Learning from substitutions in a minibinder against a ketoacyl synthase domain

The target is the beta-ketoacyl synthase N-terminal domain-containing protein from Burkholderia.

Target sequence: MTRARSLDYATDHALDCIDARESSTANHAELPADIRGGAKQADPAVWPVLDTVWRLYSEHRARLDPHLEHVGMIHYGSAFPKRAARQVIDDVARSGRVSPLTFIHANAGAALSICCTRFGFRGPTLNLTMAAADAGRFADIAAARWLERGDARYLFVVAAEFDANEGVTAKTTLYARAACVAD

Starting binder, the first running best: MTDEEFLAYIDEQMDSGILRSELVVGPDGEMKEYDLDKLSIQEQLAIEEERLKAVENNENVLFIPVSRRER

A model of the two together, with the target as the first chain:
């Protein structure tokens, strides 16, 4: 049936998984000061994402650094900078003002933006603030398409969810286009 | 939104040399696109509040990539 075939796009265009990491707000690594830099005031939801991407980038620097213009990132799932967004809304309601720094960290794409800025990823990006069960298919479609077209040569795909304790768990996978694996 | 519609949207965004935008997909499947670089701060805050409510109510929200690349 037509719908069944369109749902199979990601399966028909296999992704080459290079490596993966998982982190959470309860157990993320102590990040080096230069990595933590501009993220000090970031929402707690950013830290597990930044941790997983930092670990994967550090492990795979040799293959990634020559291709940073084609390193992309997809972030999906329910987790977003909820506390920072609440703070912005409350600050505007209280005083009619919010600092630009606070506002920047409240954006749903903040974790993506911080990672791309920190590590120099200049490839395509996508943020899907949806439950992972619904968003995962769309993330897989976008990943497969970008790698097939060459819009990305490498792609970080982050699934980030709120857990039962209002913490965040992030699972990040690094993908490559099949022709680039030998690199 | 169907997989085919999403795929076409992703291709169009990449081909057009995207300005910053956000796509919001409501529970009824209706899509709205916002150019974040052209919104007032009040409009941006309203979108953030809608996103918070949507996620808290287990509704779908879609954020479309921002590209600064020249085309």
């Amino acid at each position: 049936m037509t719908r069944a075939r369109s749902l199979d796009y990601a399966t028909d265009h296999a992704l080459d998984c290079i490596d993966a990491r998982e982190s959470s707000t309860a157990n993320h690594a102590e990040l080096p000061a230069d990595i933590r830099g501009g993220a000090k005031q970031a929402d707690p939801a950013v830290w597990p994402v930044l941790d997983t991407v930092w670990r994967l980038y550090s492990e795979h620097r040799a293959r990634l650094d020559p291709h940073l213009e084609h390193v992309g990132m997809i972030h999906y799932g329910s987790a977003f900078p909820k506390r920072a967004a609440r703070q912005v809304i409350d600050d505007v309601a209280r005083s009619g003002r919010v600092s630009p720094l606070t506002f920047i960290h409240a954006n749903a794409g903040a974790a993506l933006s911080i990672c791309c800025t920190r590590f120099g990823f200049r490839g395509p990006t996508l943020n899907l603030t949806m439950a992972a069960a619904d968003a995962g298919r769309f993330a897989d479609i976008a990943a497969a398409r970008w790698l097939e077209r060459g819009d990305a040569r490498y792609l970080f795909v982050v699934a980030a969810e709120f857990d039962a304790n209002e913490g965040v768990t992030a699972k990040t996978t690094l993908y490559a286009r099949a022709a680039c694996v030998a690199d | 939104m169907t997989d085919e519609e999403f795929l076409a949207y992703i291709d169009e965004q990449m081909d057009s040399g995207i300005l910053r935008s956000e796509l919001v997909v409501g529970p009824d499947g209706e899509m709205k696109e916002y150019d974040l670089d052209k919104l007032s701060i009040q409009e941006q805050l309203a979108i953030e509040e809608e996103r918070l409510k949507a996620v808290e109510n287990n509704e779908n929200v879609l954020f479309i990539p921002v590209s600064r690349r020249e085309r």

Structures and outcomes alike were computed, so every statement about binding here is a prediction that no experiment has tested.

1. The first design carried D11E in the binder's helix 1 and R51K in its helix 2. Predicted affinity was essentially unchanged, and the running best stayed as it was. Asp11 had formed salt bridges with the target's Arg145 and Arg149; Glu11 kept only the one with Arg145, while also packing against it. Arg51 had rested on the target's Ala108, and Lys51 held no lasting contact. A likely reason for the small effect is that both substitutions preserved charge.

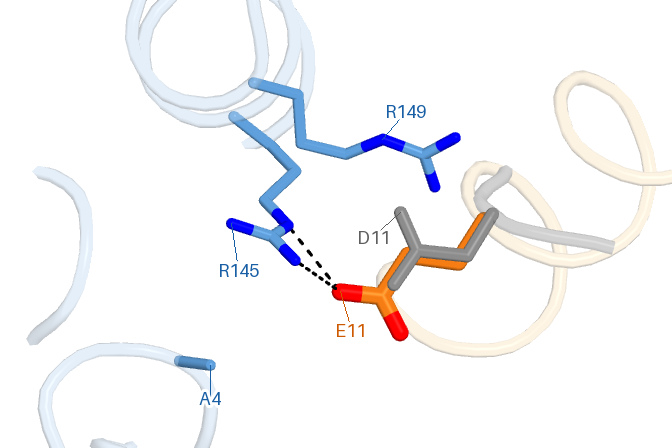
D11E in the binder, with the old side chain in gray, the new one in orange and the target's residues, including Arg145 and Arg149, in blue. Throughout, dashed lines are the polar contacts of just the one model drawn; the text goes by what most predictions agree on, which may be fewer bonds.

2. The second design paired L7F in helix 1 with R51E in helix 2. It was computed to be unfavorable, and the running best was kept. In the running best, binder Leu7 packed against the target's Tyr9, Ile141 and Arg145, and binder Arg51 against Ala108. The model gave no reliable placement for the altered binder, so the new contacts are unknown. The loss therefore cannot be assigned to the bulkier aromatic ring at 7 or to the reversed charge at 51.

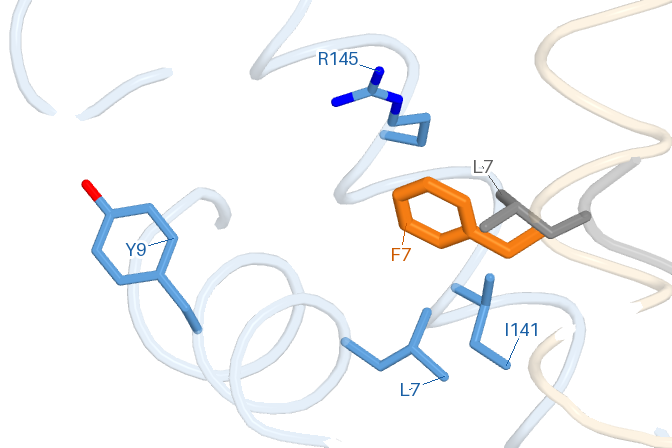
L7F in the binder, beside the target's Leu7, Tyr9, Ile141 and Arg145.

3. Both substitutions in the third design, L45Y and L52R, fell in helix 2. Little change in affinity was predicted, and neither was carried forward. Leu45 had packed against the target's Val92 and Phe103, and Leu52 against Phe80, Lys82, Ala85 and Ile89. Here too the modelled placement was too uncertain to show what Tyr45 and Arg52 touched. The contacts thus leave open how a polar ring and a positive charge could replace two leucines at so little predicted cost.

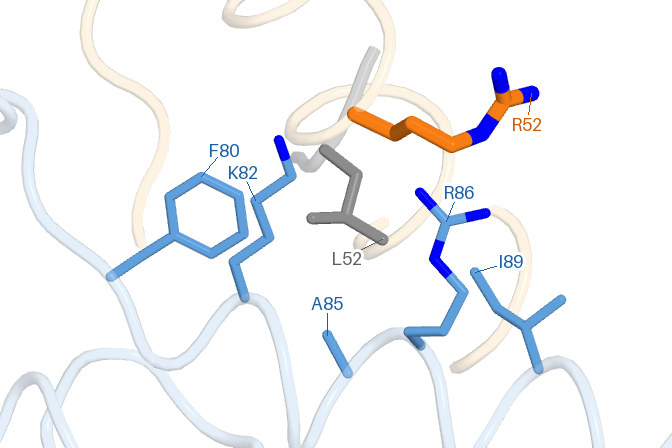
L52R in the binder, near the target's Phe80, Lys82, Ala85, Arg86 and Ile89.

4. The fourth design joined E56L, in helix 2, to L62F, in strand 3. The prediction was again close to neutral, so the running best did not change. Glu56 had formed a salt bridge with the target's Arg86; Leu56 gave that up and packed on Phe80 and Lys82. Leu62 had packed on Leu128, and Phe62 reached Met130 and Phe138 as well. Elsewhere, binder Gln44 lost its contact with Phe103. New nonpolar contact may have offset the lost salt bridge, though the pair was not separated.

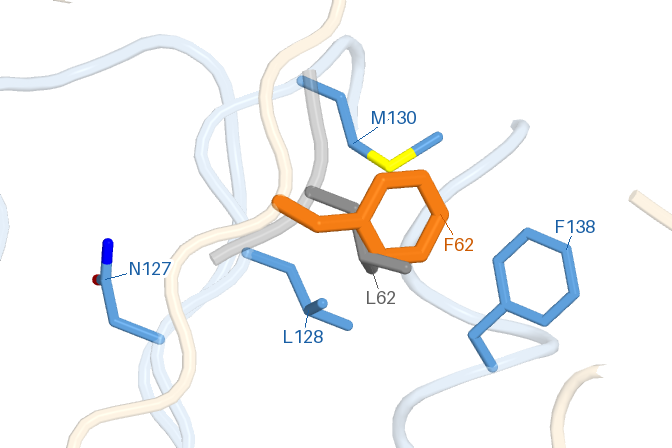
L62F in the binder, with the target's Asn127, Leu128, Met130 and Phe138.

5. Three substitutions came together in the fifth design: M31K in strand 2, and E48L and R51Q in helix 2. A large gain was predicted, and this design became the running best. Residue 31 had no lasting target contact before or after. Glu48 had only grazed the target's Ala106, Asn107 and Ala108, whereas Leu48 packed on Ala85 and Val88, nonpolar neighbors that suit a nonpolar side chain. Residue 51 moved from Ala108 to Phe80. Binder Ser21 also gained a backbone-to-backbone hydrogen bond with Asn127. The contacts do not reveal how the gain divides among the three.

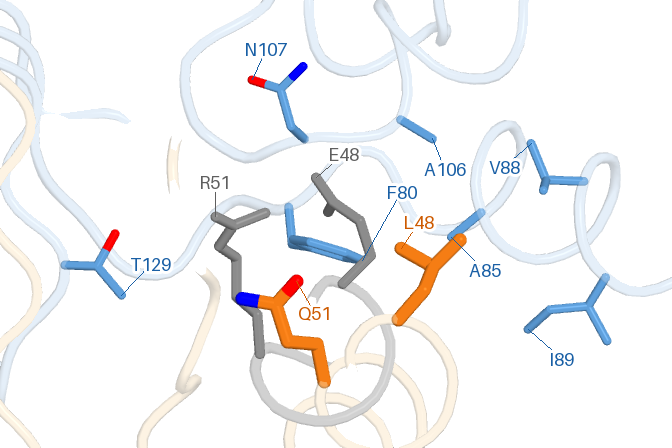
E48L and R51Q in the binder, near the target's Phe80, Ala85, Val88, Ala106 and Asn107.

6. The sixth design placed G17D in a binder loop and L48E in helix 2. Together they were predicted to weaken binding, and the running best held. Residue 17 had no lasting target contact in either form. Leu48 had packed on the target's Ala85 and Val88, while Glu48 made only glancing contact with Val88, Ala106 and Asn107. The binder also shifted, and Leu19 and Ser21 lost backbone hydrogen bonds with Thr125. One plausible contributor is that Glu48 gave up nonpolar packing without finding a polar partner.

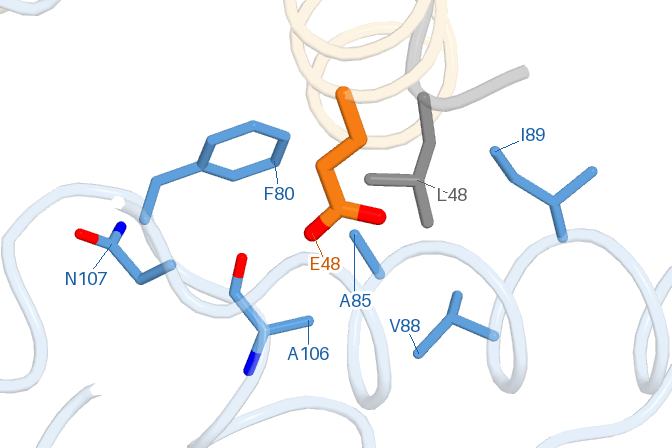
L48E in the binder, near the target's Phe80, Ala85, Val88, Ile89, Ala106 and Asn107.

7. Helix 1 received both substitutions of the seventh design, D3K and F6Q. A large loss in affinity was predicted, and the running best remained in place. Asp3 had formed a salt bridge with the target's Arg137 and packed on Ile141. Phe6 had packed on Leu128, Phe138, Ile141 and Ala142. No dependable placement was obtained for the new side chains. The likely reason is a mismatch in charge or polarity: lysine shares its charge with Arg137, and glutamine is polar where the surroundings are largely nonpolar.

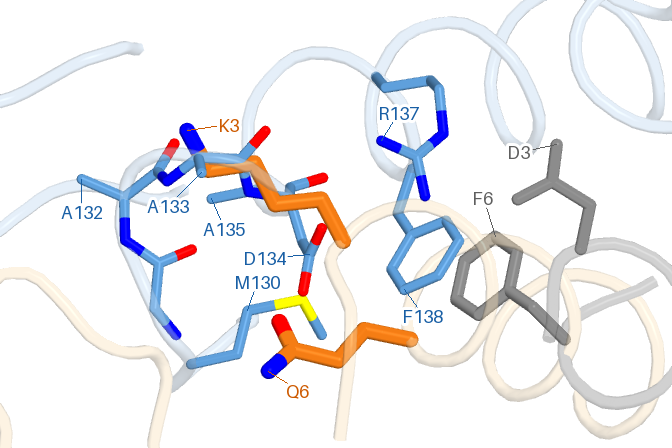
D3K and F6Q in the binder, laid onto the earlier design's pose, with target residues including Met130, Arg137 and Phe138.

8. The eighth design changed helix 2 with Q51R, which brought back the starting arginine, and strand 3 with P65K. Predicted affinity increased greatly, and the design became the running best. Gln51 had packed on the target's Phe80; Arg51 packed on Phe80, Ala108 and Thr129. Pro65 had held no lasting contact, whereas Lys65 hydrogen-bonded to Asn107 and formed a backbone-to-backbone hydrogen bond with Asn127. The binder shifted, and Leu45 regained Phe103. The longer side chains probably helped by reaching more of the target, but the two were not tested apart.

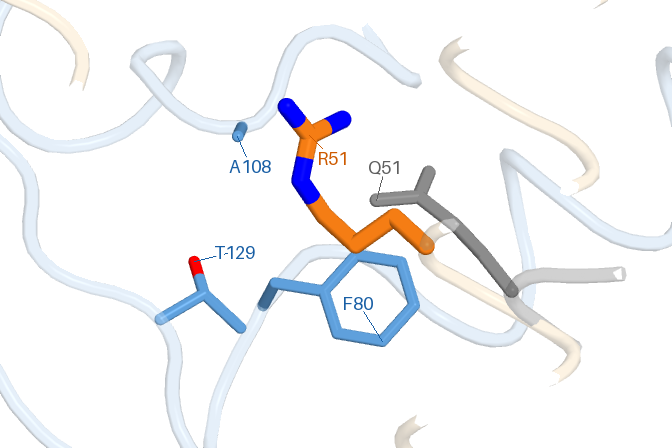
Q51R in the binder, with the target's Phe80, Ala108 and Thr129.

9. In the ninth design, R20L altered strand 1 and R71L altered the loop at the binder's C-terminal end. The pair was computed to be unfavorable and was not adopted. Neither arginine had held a lasting target contact. Leu20 made none either, while Leu71 packed against the target's Arg122. Nothing in these contacts explains the loss, since one position stayed without contact and the other gained one.

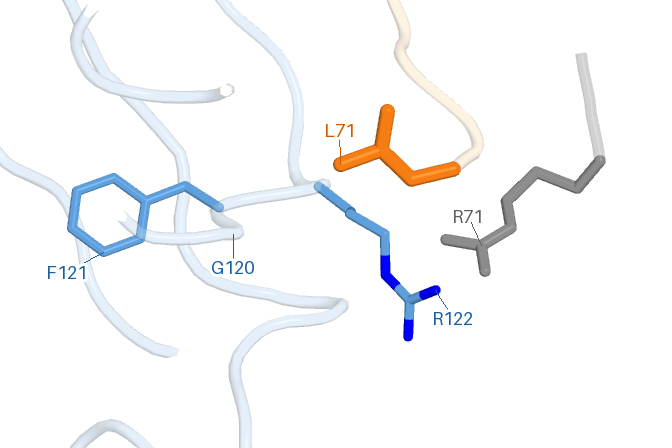
R71L in the binder, with the old binder laid onto the new pose, near the target's Gly120, Phe121 and Arg122.

10. The tenth design combined D3G and M14I in helix 1 with V55L in helix 2. A loss was predicted, and the running best stood. Gly3 lost the salt bridge with the target's Arg137 and only brushed Phe138 and Ile141. Ile14 kept Trp146 but lost Pro124 and Asp151. Leu55 kept Phe80 and gained Thr129, but lost Ala131 and Phe162. Losing the negative charge opposite Arg137 probably contributed, although the other two substitutions may have mattered as well.

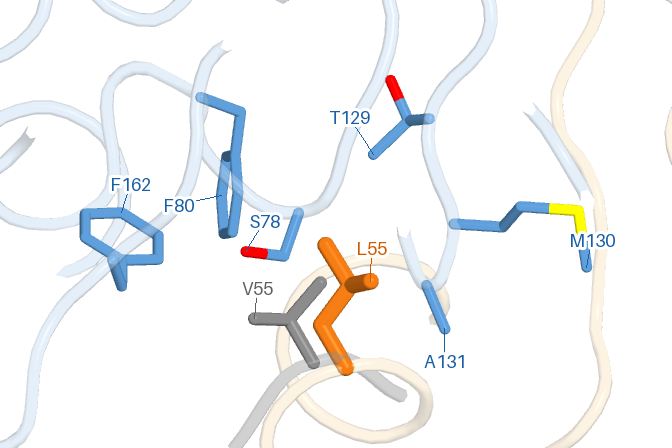
V55L in the binder, near the target's Ser78, Phe80, Thr129, Met130, Ala131 and Phe162.

11. The eleventh design held M14S in helix 1, with I41L and Q44F in helix 2. Predicted affinity decreased, so none of the three was retained. Met14 had packed on the target's Pro124, Trp146 and Asp151; Ser14 kept only a hydrogen bond to Trp146. Residue 41 went from grazing Phe103 to packing on Val92. Phe44 still packed on Phe103, as Gln44 had, but neighboring Leu45 lost that residue. Serine's short side chain may explain part of the loss, though the trio was not separated.

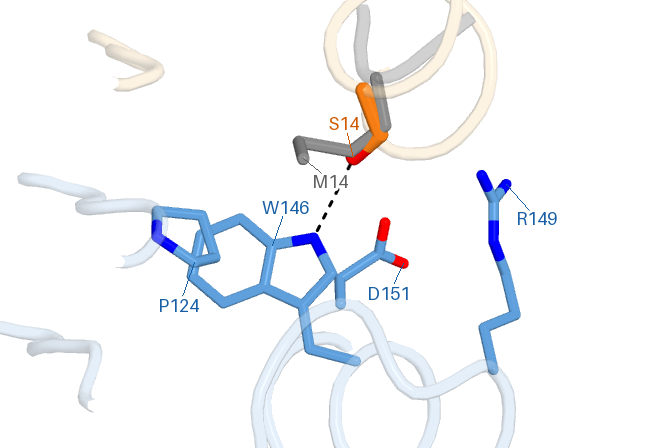
M14S in the binder, with the target's Pro124, Trp146, Arg149 and Asp151.

12. The twelfth design made Q44E and L48E, both in helix 2, the second bringing back the starting glutamate. A gain was predicted, and the design became the running best. Glu44 kept its packing on the target's Phe103. Leu48 had packed on Ala85, Val88 and Ala106; Glu48 packed on Phe103 and Asn107, and its side chain hydrogen-bonded to the backbone of Ala108. Binder Ile41 also gained Val98 and Pro100. Unlike the glutamate of the sixth design, this one had a polar partner, which may be why it was better tolerated.

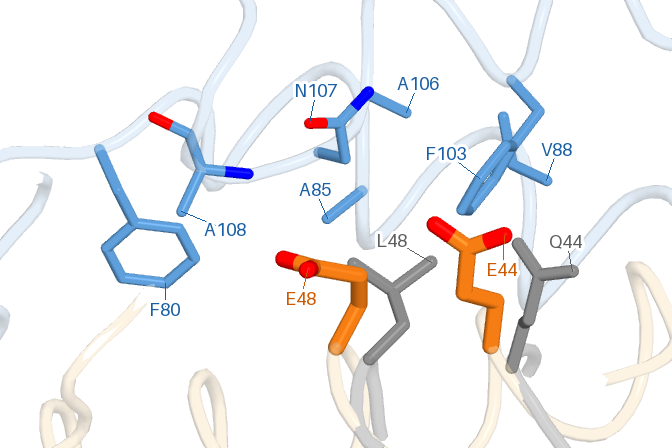
Q44E and L48E in the binder, near the target's Ala85, Val88, Phe103, Asn107 and Ala108.

13. For the thirteenth design, D15E was made in helix 1 and E59G in the loop after helix 2. No real change in affinity was predicted, and the running best was left alone. Glu15 kept the salt bridge that Asp15 had formed with the target's Arg149. Residue 59 only skimmed Ala132 in either form. The likely reason is simple: the charge at 15 was conserved, and little contact was at stake at 59.

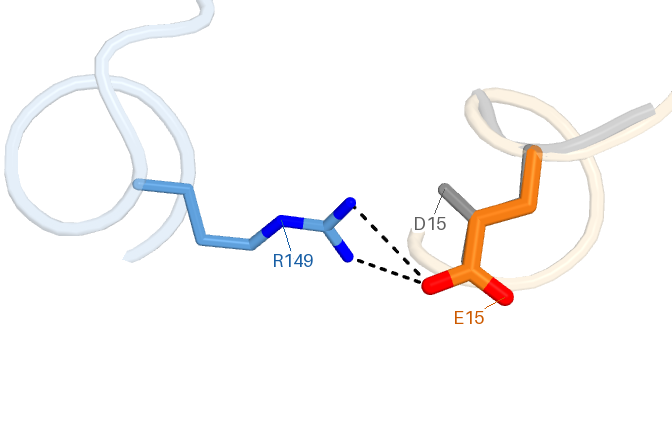
D15E in the binder, beside the target's Arg149.

14. The fourteenth design put Q42E, L45A and V55L into helix 2. It was predicted to bind less well, and the running best was retained. Glu42 lost the target's Val98 and merely grazed Val92. Leu45 had packed on Val88, Ile89, Val92 and Phe103, but Ala45 reached only Val92. Leu55 kept Phe80 and Phe162 and lost Ala131. Binder Glu48 also lost Phe103. Alanine's small size at 45 is a probable contributor, with the shares of the other two unresolved.

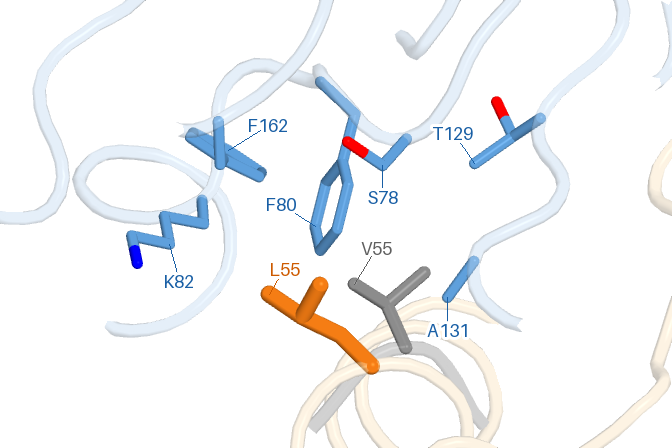
V55L in the binder, near the target's Ser78, Phe80, Lys82, Thr129, Ala131 and Phe162.

15. The fifteenth design linked E59F, in the loop after helix 2, with I64G in strand 3. A large loss was predicted, and the running best was unchanged. Glu59 had barely met the target's Ala132, and Phe59 held no lasting contact. Ile64 had packed on Leu128, which Gly64 could not do. The binder shifted, and Asp3 lost its packing on Arg137. The missing side chain at 64 is a likely cause, but the new aromatic at 59 cannot be ruled out.

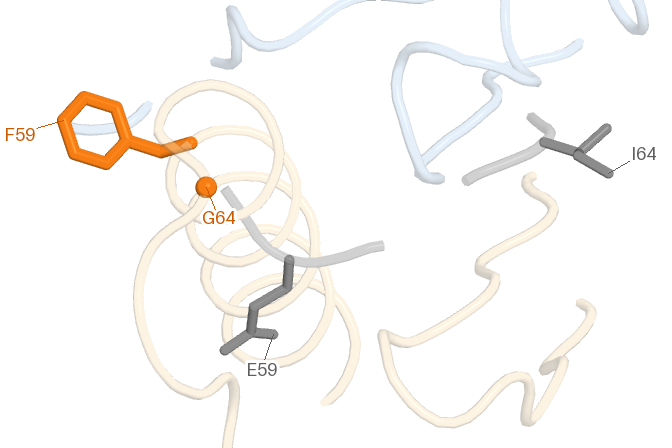
E59F and I64G in the binder, with the old binder laid onto the new pose and no target residue close enough to be drawn.

16. The sixteenth design set I41L and E49Y in helix 2. The predicted effect was negligible, and the running best was not replaced. Leu41 packed on the target's Val98, Pro100 and Phe103, exactly as Ile41 had. Tyr49 kept the contact with Ile89 made by Glu49. Binder Arg69 came close to the like-charged Arg122. Preserved contacts at both positions probably account for the near-neutral result.

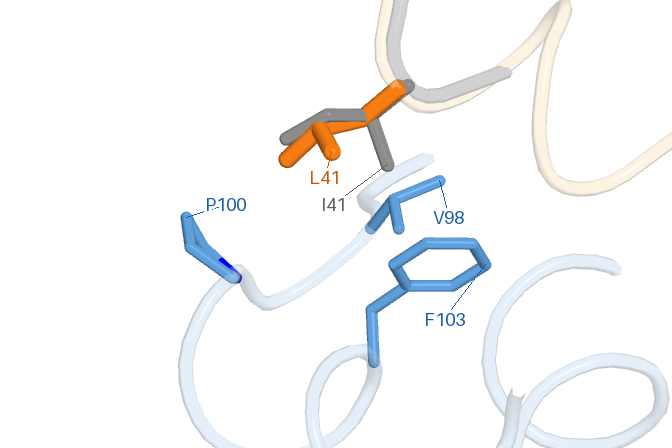
I41L in the binder, with the target's Val98, Pro100 and Phe103.

The overall best was the twelfth design, with a large predicted gain over the start. It differs from the start by M31K, Q44E and P65K.

Best binder: MTDEEFLAYIDEQMDSGILRSELVVGPDGEKKEYDLDKLSIQEELAIEEERLKAVENNENVLFIKVSRRER

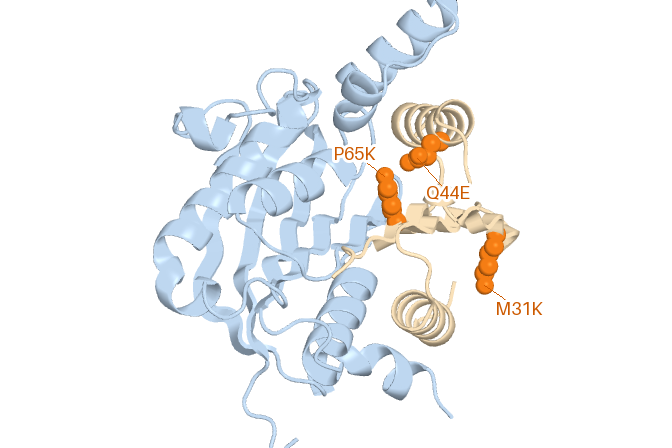
The whole complex, with the target in pale blue, the binder in pale orange and the side chains that differ from the start as orange spheres.

What this target wants, according to the predictions, is a binder with negative charge and nonpolar side chains along helix 1. Asp3 faces the target's Arg137, and both designs that removed its charge were predicted to lose affinity, though always with other substitutions. Asp11 and Asp15 face Arg145 and Arg149, where glutamate appeared acceptable. Phe6, Leu7, Ile10 and Met14 supply nonpolar contact; the designs that altered 6, 7 or 14 all fared worse, again in combination.

On helix 2, the predictions favor a nonpolar side chain at 41, a large one at 45, and valine over leucine at 55, the last two with doubt because other substitutions came along. Position 48 depended on its surroundings: leucine and glutamate each appeared in improved designs, and glutamate looked better when it had a polar partner. Arginine at 51 makes broad contact, but its own contribution was never isolated. The salt bridge from Glu56 to Arg86 seemed replaceable.

On strand 3, Ile64 should probably keep its side chain, and Lys65 is favored for its hydrogen bonds with Asn107 and Asn127. The clearest things to avoid are positive charge near Arg137, polar side chains in the nonpolar patch around Phe6, and very small residues where packing is needed.